User: The target is a bacterial SprT-like domain-containing protein, possibly just one domain of it.
Target sequence: MGNFKRMMETSFLIERIDYLQTARELIRQYGLKSKIKMGRGKDFGEYVPETDTVTIRPSYPNVKEFLMTVLHEIGHALDAKRLGVRKYIKKYTQAGTMAAYDGLDPHDDNKWEEKAERFAKKELSKWM
The starting design is a 64-residue minibinder: SEEELAREVIEIFRELMKNPGKMEEAKERLKAIYGKLSPEDQEVLEEFNAIMFLRVRSLLRRMQ

Co-folded model of the target and the binder:
Amino acid sequence: MGNFKRMMETSFLIERIDYLQTARELIRQYGLKSKIKMGRGKDFGEYVPETDTVTIRPSYPNVKEFLMTVLHEIGHALDAKRLGVRKYIKKYTQAGTMAAYDGLDPHDDNKWEEKAERFAKKELSKWM
Amino acid sequence: SEEELAREVIEIFRELMKNPGKMEEAKERLKAIYGKLSPEDQEVLEEFNAIMFLRVRSLLRRMQ
């Protein structure tokens, strides 16, 4: 019962997805030089502006979740590149403080997180 | 059949690798096949799409 998968793998010599290599190429495609590393936390991904580093997981439930995760982090990296790292950190922190003031979550209700998610949703079709 | 659909996809990717500038045409053809696949095979195609489109875009950048 996996005859479709077997035929595809045989024809293209693709044994499995190398998430690290694939994420690295995605980052390059958006004109970024961000570092990529493997993490083991609960979150699917993370962007650290101070080091310009994207963290991914060893595996994902499916390729769509992988792509959404990396594209989301690329969205952060692009904003940090456009604004400059110090200004991006300042504005992100300010947005988180405003969310907390309103009784909301500094991360989940941060406008910069919403922007990164919109970027990922918009860009997803380019890769699927 | 499952095998026929696989052969169609394989041919589309092979043609695309030879003519990277035809990526949008290939995407439309793949979309039509995608709708005919089982959910399991749809997931397989999504994985191959991601890998193959990245390779094709990389080829296009080198050609420029």
What is the site like?

Model: It is mostly helical, with some loops, and brings together residues from the beginning, middle and end of the target chain. All structures and binding effects here are computed rather than measured, so they may be mistaken.

User: In the first trial, does p.Leu54Ser make the association less stable?

Model: Yes, predicted stability falls. The mutation replaces a hydrophobic side chain in binder helix 3 with a small polar one. Neither version has a reliable placement on the target, so contacts cannot explain the result. The starting design remains the template, the best so far, on which each trial builds.

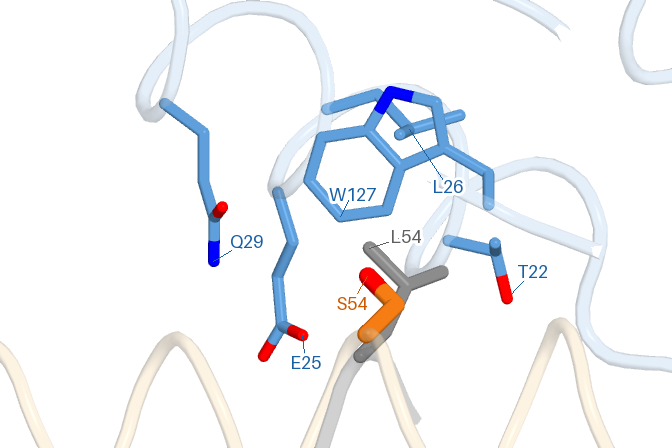
The p.Leu54Ser mutation, with the old side chain gray, the new one orange, and target Thr22, Glu25, Leu26, Gln29 and Trp127 blue. In every panel, a dashed line is a polar contact in that particular model; some don't hold up in repeat predictions, and the text doesn't count them.

User: Does p.Ile10Val + p.Phe13Leu + p.Phe48Asp disrupt the association?

Model: Yes, it is predicted to. Two hydrophobic side chains shrink in helix 1, and an aromatic becomes an acid in helix 3. Placement stays uncertain, and the template is kept.

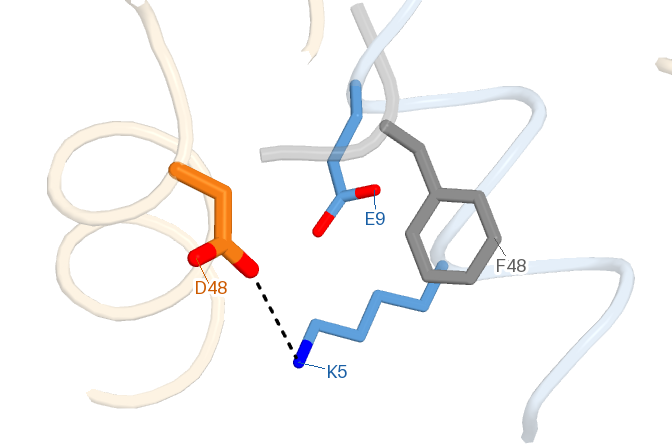
The p.Phe48Asp mutation with target Lys5 and Glu9, the old binder overlaid on the new pose.

User: Does the binder bind better with p.Arg14Tyr + p.Asp41Phe?

Model: No, predicted binding is worse. Aromatics replace charges in helices 1 and 3, with no dependable contacts to show why that hurts.

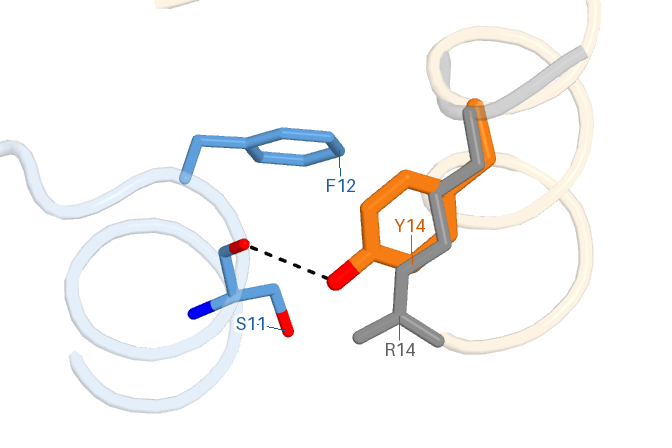
The p.Arg14Tyr mutation with target Ser11 and Phe12.

User: Would p.Ala6Trp + p.Phe13Tyr + p.Asn49Trp + p.Arg55Ile bind better or worse than the template?

Model: Worse, by prediction. Helices 1 and 3 each gain a bulky tryptophan, but the pose remains unresolved and no single mutation can be blamed.

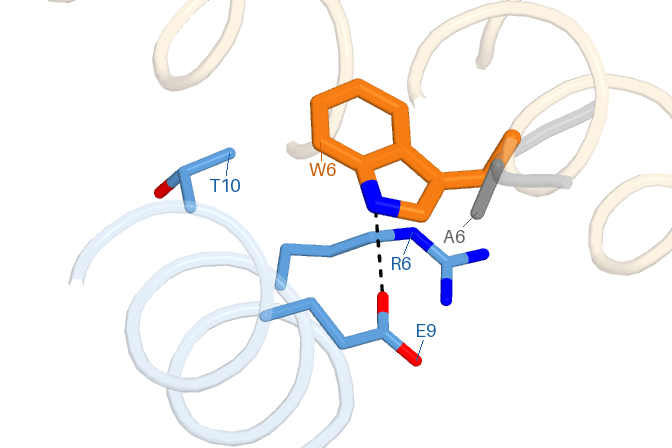
The p.Ala6Trp mutation with target Arg6, Glu9 and Thr10, the old binder overlaid on the new pose.

User: Real talk, is p.Ile10Val + p.Phe13Ile + p.Glu46Phe + p.Phe48Trp bad news for binding?

Model: Yes, predicted binding suffers. Trimming helix 1 side chains while adding aromatic bulk to helix 3 still gives no trustworthy interface.

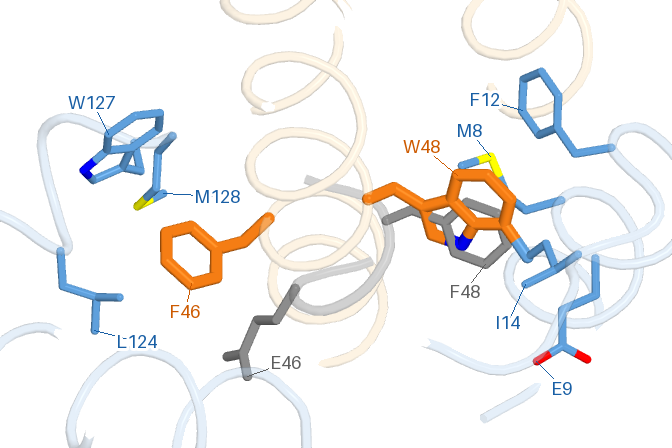
The p.Phe48Trp and p.Glu46Phe mutations with target Met8, Glu9, Phe12, Ile14, Leu124, Trp127 and Met128.

User: Does p.Glu2Leu + p.Glu3Met + p.Lys27Ala make the complex less stable?

Model: Yes, it is modelled as less stable. Charges disappear from helices 1 and 2, but the placement is too doubtful to suggest a cause.

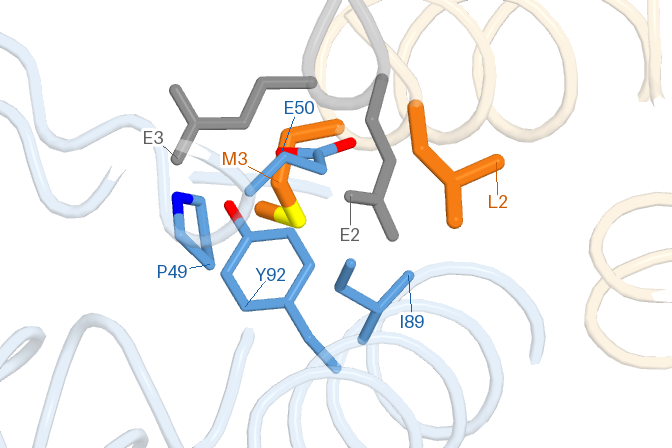
The p.Glu2Leu and p.Glu3Met mutations with target Pro49, Glu50, Ile89 and Tyr92, the old binder overlaid on the new pose.

User: Does p.Leu5Phe + p.Glu40Leu + p.Leu45Lys disrupt the association?

Model: Yes, disruption is predicted. Helix 1 gains a ring, and helix 3 loses an acid and gains a base, again without a settled pose. The starting design is still the template.

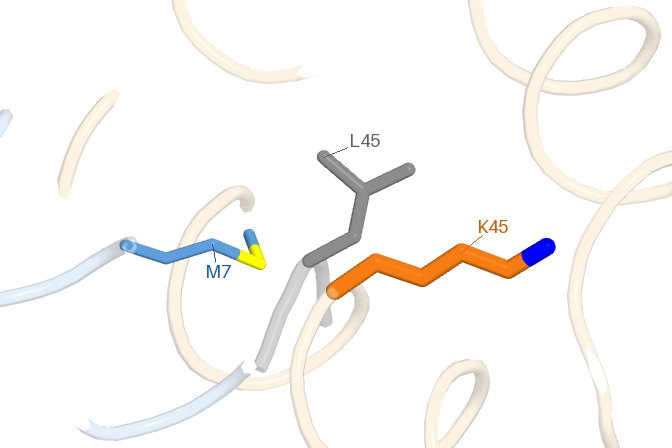
The p.Leu45Lys mutation with target Met7, the old binder overlaid on the new pose.

User: Does the binder bind better with p.Asn49Gln?

Model: Yes, predicted binding improves, and the binder now has a credible pose. The helix 3 amide, one carbon longer, just brushes target Met128. So light a contact hardly explains the gain; glutamine's greater preference for helices may contribute. This becomes the template.

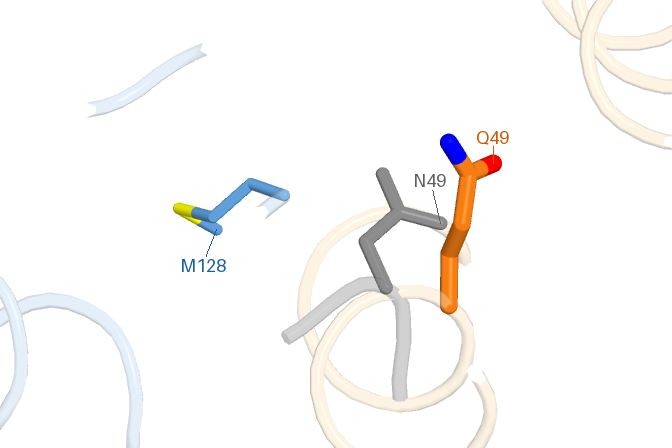
The p.Asn49Gln mutation with target Met128.

User: Would p.Arg61Ala bind better or worse than the template?

Model: Neither; the prediction is about the same. Binder Arg61, late in helix 3, rests against target Glu25, whereas alanine only grazes target Arg28 and Gln29. Binder Phe48 also loses contact with target Ile14. The arginine seems dispensable, but the template stays as it is.

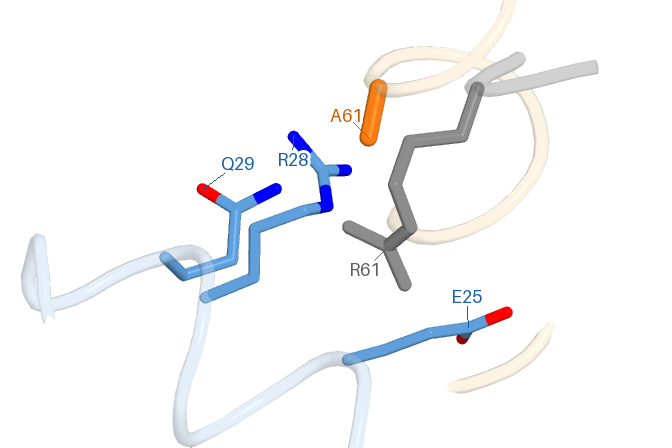
The p.Arg61Ala mutation with target Glu25, Arg28 and Gln29.

User: Is p.Glu2Gln + p.Ile51Lys + p.Ser58Ala bad news for binding?

Model: No, good news: predicted binding rises. In helix 3, Lys51 keeps isoleucine's contacts with target Ile17 and Val63 and adds Ile14, while Ala58 gives up serine's faint touch on target Glu25. In helix 1, Gln2 loses glutamate's hydrogen bond to the target Phe4 backbone and sits more loosely. Binder Lys27 gains a hydrogen bond to the target Met128 backbone. Credit cannot be divided, and all three mutations enter the template.

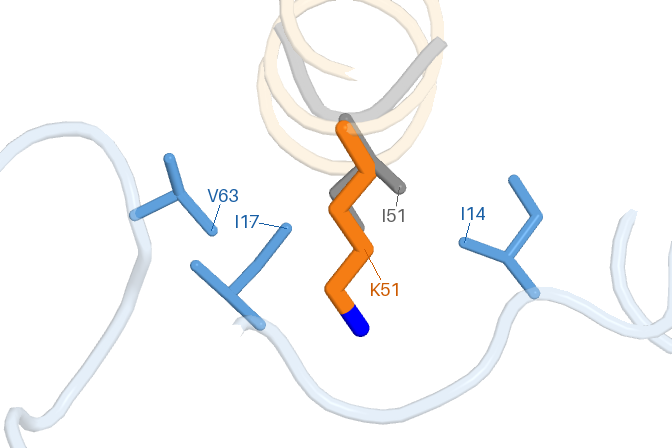
The p.Ile51Lys mutation with target Ile14, Ile17 and Val63.

User: Does p.Phe13Leu + p.Lys27Asn + p.Glu47Arg make the association less stable?

Model: Yes, far less stable in the prediction, with no reliable pose left. In the template, binder Phe13 lies against target Phe12, and binder Lys27 hydrogen-bonds to the backbone of target Ser125 and Met128. Binder Glu47 contacts target Asn62 and bonds to the Val63 backbone. Any of these losses could matter, and the template is retained.

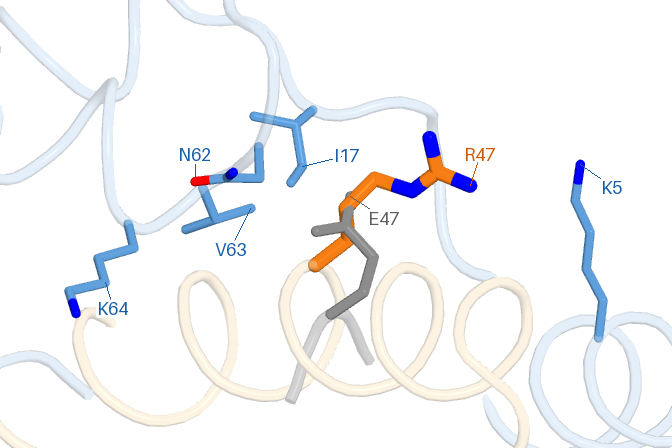
The p.Glu47Arg mutation with target Lys5, Ile17, Asn62, Val63 and Lys64.

User: Does p.Glu46Lys + p.Glu47Arg + p.Phe48Ile + p.Ala50Leu disrupt the association?

Model: No, it is predicted to promote it. All four lie in helix 3. Where Ala50 meets target Val63 and Met128, Leu50 reaches target Thr22, Phe66, Leu67 and Trp127, plausibly filling a largely hydrophobic hollow. Lys46 trades glutamate's salt bridge to target Lys64 for contact with Val63 and Met128. Arg47 leaves target Asn62 and Val63 to pair with Glu9 and lean on Ile17. Ile48 keeps target Met8 and Ile14 as neighbors and exchanges Glu9 for Phe12.

Elsewhere, binder Leu5 and Val9 gain contact with target Phe4 and Phe12 respectively, while binder Lys27 loses its bond to target Met128. The set becomes the template, so Arg47 is tolerated in this company, although no mutation earns individual credit.

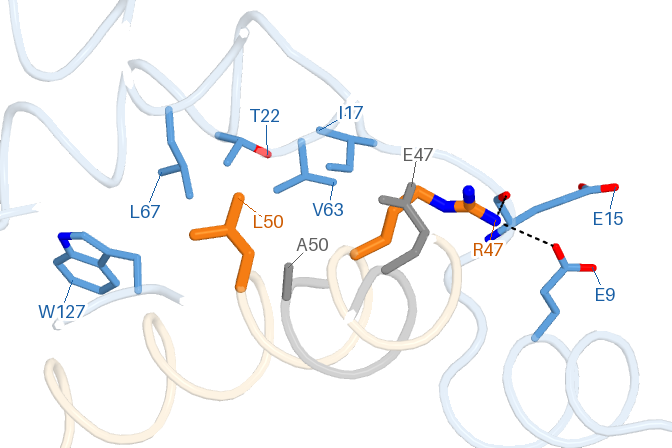
The p.Ala50Leu and p.Glu47Arg mutations with target Glu9, Glu15, Ile17, Thr22, Val63, Leu67 and Trp127.

User: Does the binder bind better with p.Leu5Gln + p.Ile10Thr + p.Leu37Phe + p.Phe53Met?

Model: No, predicted binding is far worse. In helix 1, Leu5 sits against target Phe4, and Ile10 against target Met8, Ser11 and Phe12; their polar replacements only skim those residues. Binder position 37, in a loop, still meets target Phe4, and position 53 in helix 3 still meets target Trp127. Weaker hydrophobic packing by helix 1 is a plausible cause, though untested alone. The template stands.

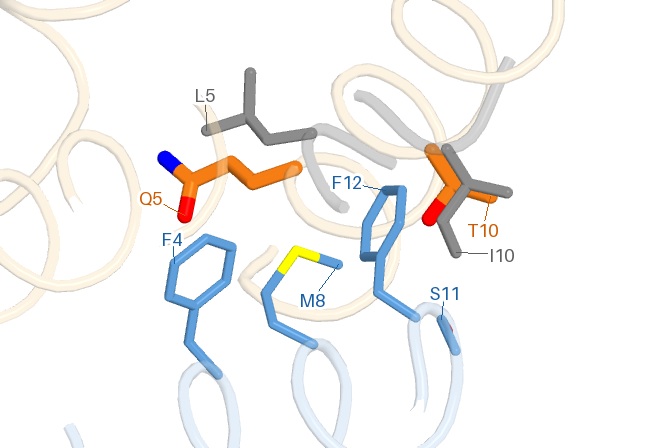
The p.Ile10Thr and p.Leu5Gln mutations with target Phe4, Met8, Ser11 and Phe12.

User: Would p.Gln49Glu bind better or worse than the template?

Model: Worse, by prediction. Both side chains lightly touch target Trp127 and Met128, though binder Lys51 loses its salt bridge to target Glu25. With the shape nearly unchanged, negative charge may be unwelcome beside these nonpolar residues at the target's chain end. Gln49 stays.

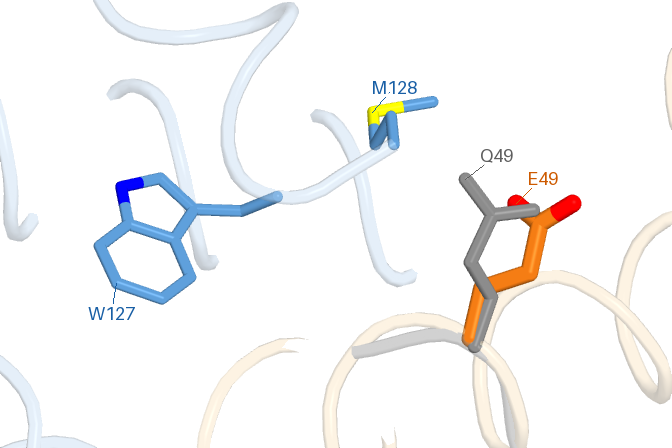
The p.Gln49Glu mutation with target Trp127 and Met128.

User: Real talk, is p.Glu3Gln + p.Ala6Phe bad news for binding?

Model: Yes, predicted binding suffers badly. In helix 1, Gln3 loosens glutamate's contact with target Met7. Ala6 fits against target Phe4 and Met7, whereas Phe6 meets Met7, Met8 and Ser11. Binder Val9 then loses target Phe12, and binder Ile10 loses target Met8 and Ser11. The ring may wedge the helix away, although the two mutations are not separated. Neither is kept.

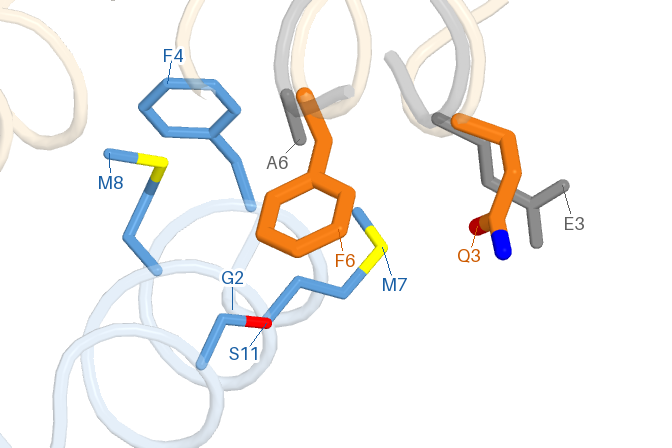
The p.Ala6Phe and p.Glu3Gln mutations with target Gly2, Phe4, Met7, Met8 and Ser11.

User: Does p.Lys51Ile make the association less stable?

Model: No, predicted stability increases. Restoring the original isoleucine keeps contact with target Ile14 but sacrifices lysine's hydrogen bond to target Thr22 and salt bridge to Glu25. Binder Glu3 also gains contact with target Asn3. Perhaps those polar bonds do not repay the cost of partly burying a charge. The earlier gain that included Lys51 may therefore have come from its companion mutations, though the surroundings have changed. Ile51 joins the template.

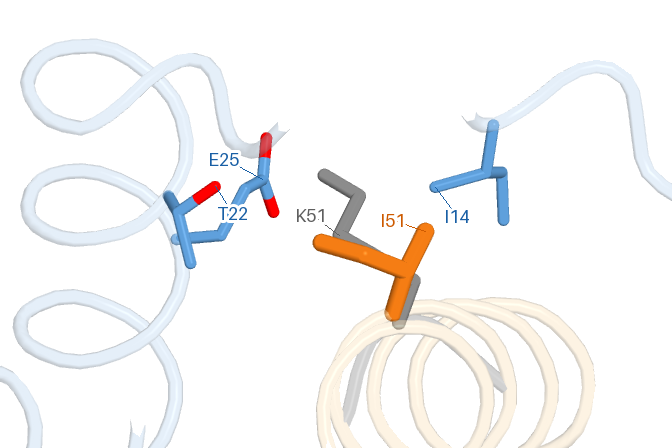
The p.Lys51Ile mutation with target Ile14, Thr22 and Glu25.

User: Does p.Val9Ala + p.Glu43Tyr + p.Ile48Leu disrupt the association?

Model: Yes, the predicted disruption is severe, and the pose becomes unreliable. In the template, binder Val9 and Ile48 both contact target Met8 and Phe12, with Val9 also reaching Phe4 and Ile48 reaching Ile14. Binder Glu43 meets target Asn62 and hydrogen-bonds to the Val63 backbone. Disturbing that shared hydrophobic patch, the polar anchor or both could be responsible. The template is unchanged.

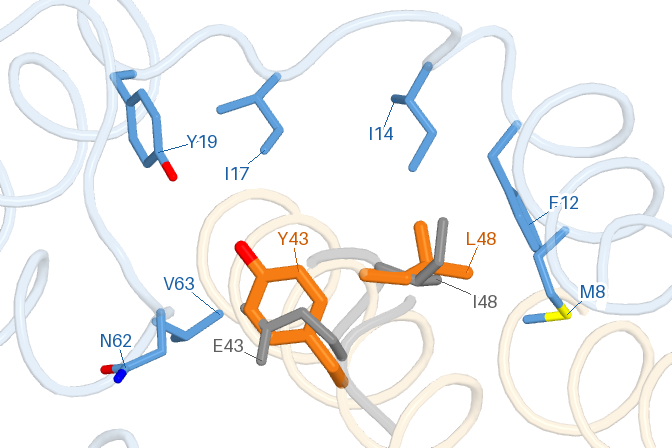
The p.Ile48Leu and p.Glu43Tyr mutations with target Met8, Phe12, Ile14, Ile17, Tyr19, Asn62 and Val63.

User: Does the binder bind better with p.Lys27Asn?

Model: No, predicted binding is worse. From helix 2, Lys27 hydrogen-bonds to the backbone of target Ser125, which the shorter asparagine scarcely reaches. Length and positive charge probably suit this end of a target helix. The mutation may also have contributed to the earlier loss with p.Phe13Leu + p.Glu47Arg. Lys27 stays.

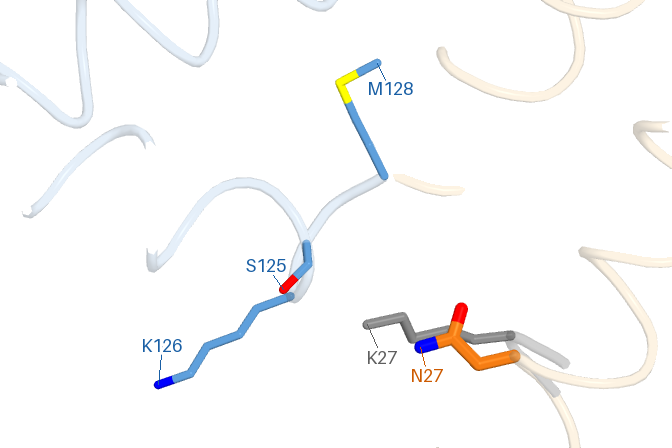
The p.Lys27Asn mutation with target Ser125, Lys126 and Met128.

User: Would p.Gly21Arg + p.Ala58Glu bind better or worse than the template?

Model: Better, by prediction. Binder position 21, in a loop, makes no lasting target contact either way. In helix 3, Ala58 only grazes target Gln29, whereas Glu58 hydrogen-bonds to it and forms a salt bridge with target Arg28. Those bonds are the likelier explanation, though Glu58 is not tested alone and binder Arg61 now lies near the like-charged Arg28. Both mutations are kept.

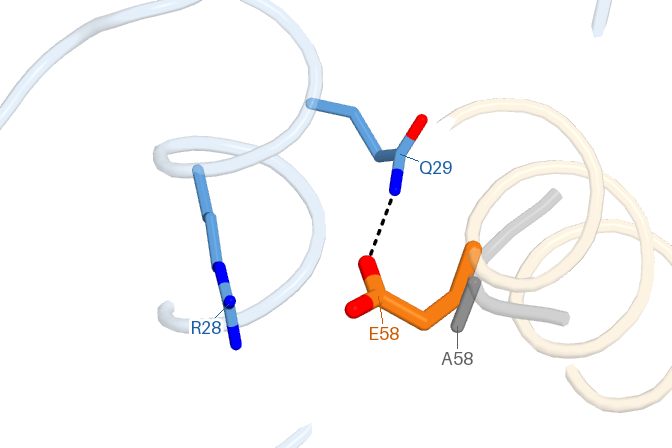
The p.Ala58Glu mutation with target Arg28 and Gln29.

User: Which design is best overall, and what does this target want?

Model: That last variant is best, with a confidently modelled interface and far better predicted binding than the start. It carries p.Glu2Gln + p.Gly21Arg + p.Glu46Lys + p.Glu47Arg + p.Phe48Ile + p.Asn49Gln + p.Ala50Leu + p.Ala58Glu.
Final sequence: SQEELAREVIEIFRELMKNPRKMEEAKERLKAIYGKLSPEDQEVLKRIQLIMFLRVRELLRRMQ

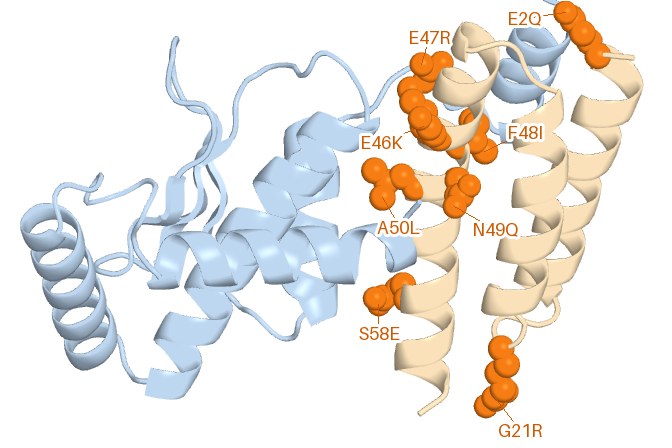
The final complex, with the target pale blue, the binder pale orange, and side chains that differ from the start as orange spheres.

The predictions favor close hydrophobic packing on two patches. Binder Leu5, a small Ala6, Val9, Ile10, Phe13 and Ile48 cover the one formed by target Phe4, Met7, Met8, Phe12 and Ile14. Binder Leu50, Phe53 and Leu54 gather around target Trp127, with Leu50 extending to Phe66 and Leu67.

Around these, the favored design has binder Lys27 and Glu43 bonding to the target backbone, binder Arg47 paired with target Glu9, and binder Glu58 paired with target Arg28. Single mutations give the clearest support to a long lysine at binder position 27, a neutral glutamine at 49 and a nonpolar isoleucine at 51.

The predictions argue against an acid at 49, lysine at 51, asparagine at 27 and, with no reliable pose behind it, serine at 54. On the weaker evidence of combined mutations, they also discourage bulk at 6 and smaller or polar side chains on the hydrophobic face of helix 1.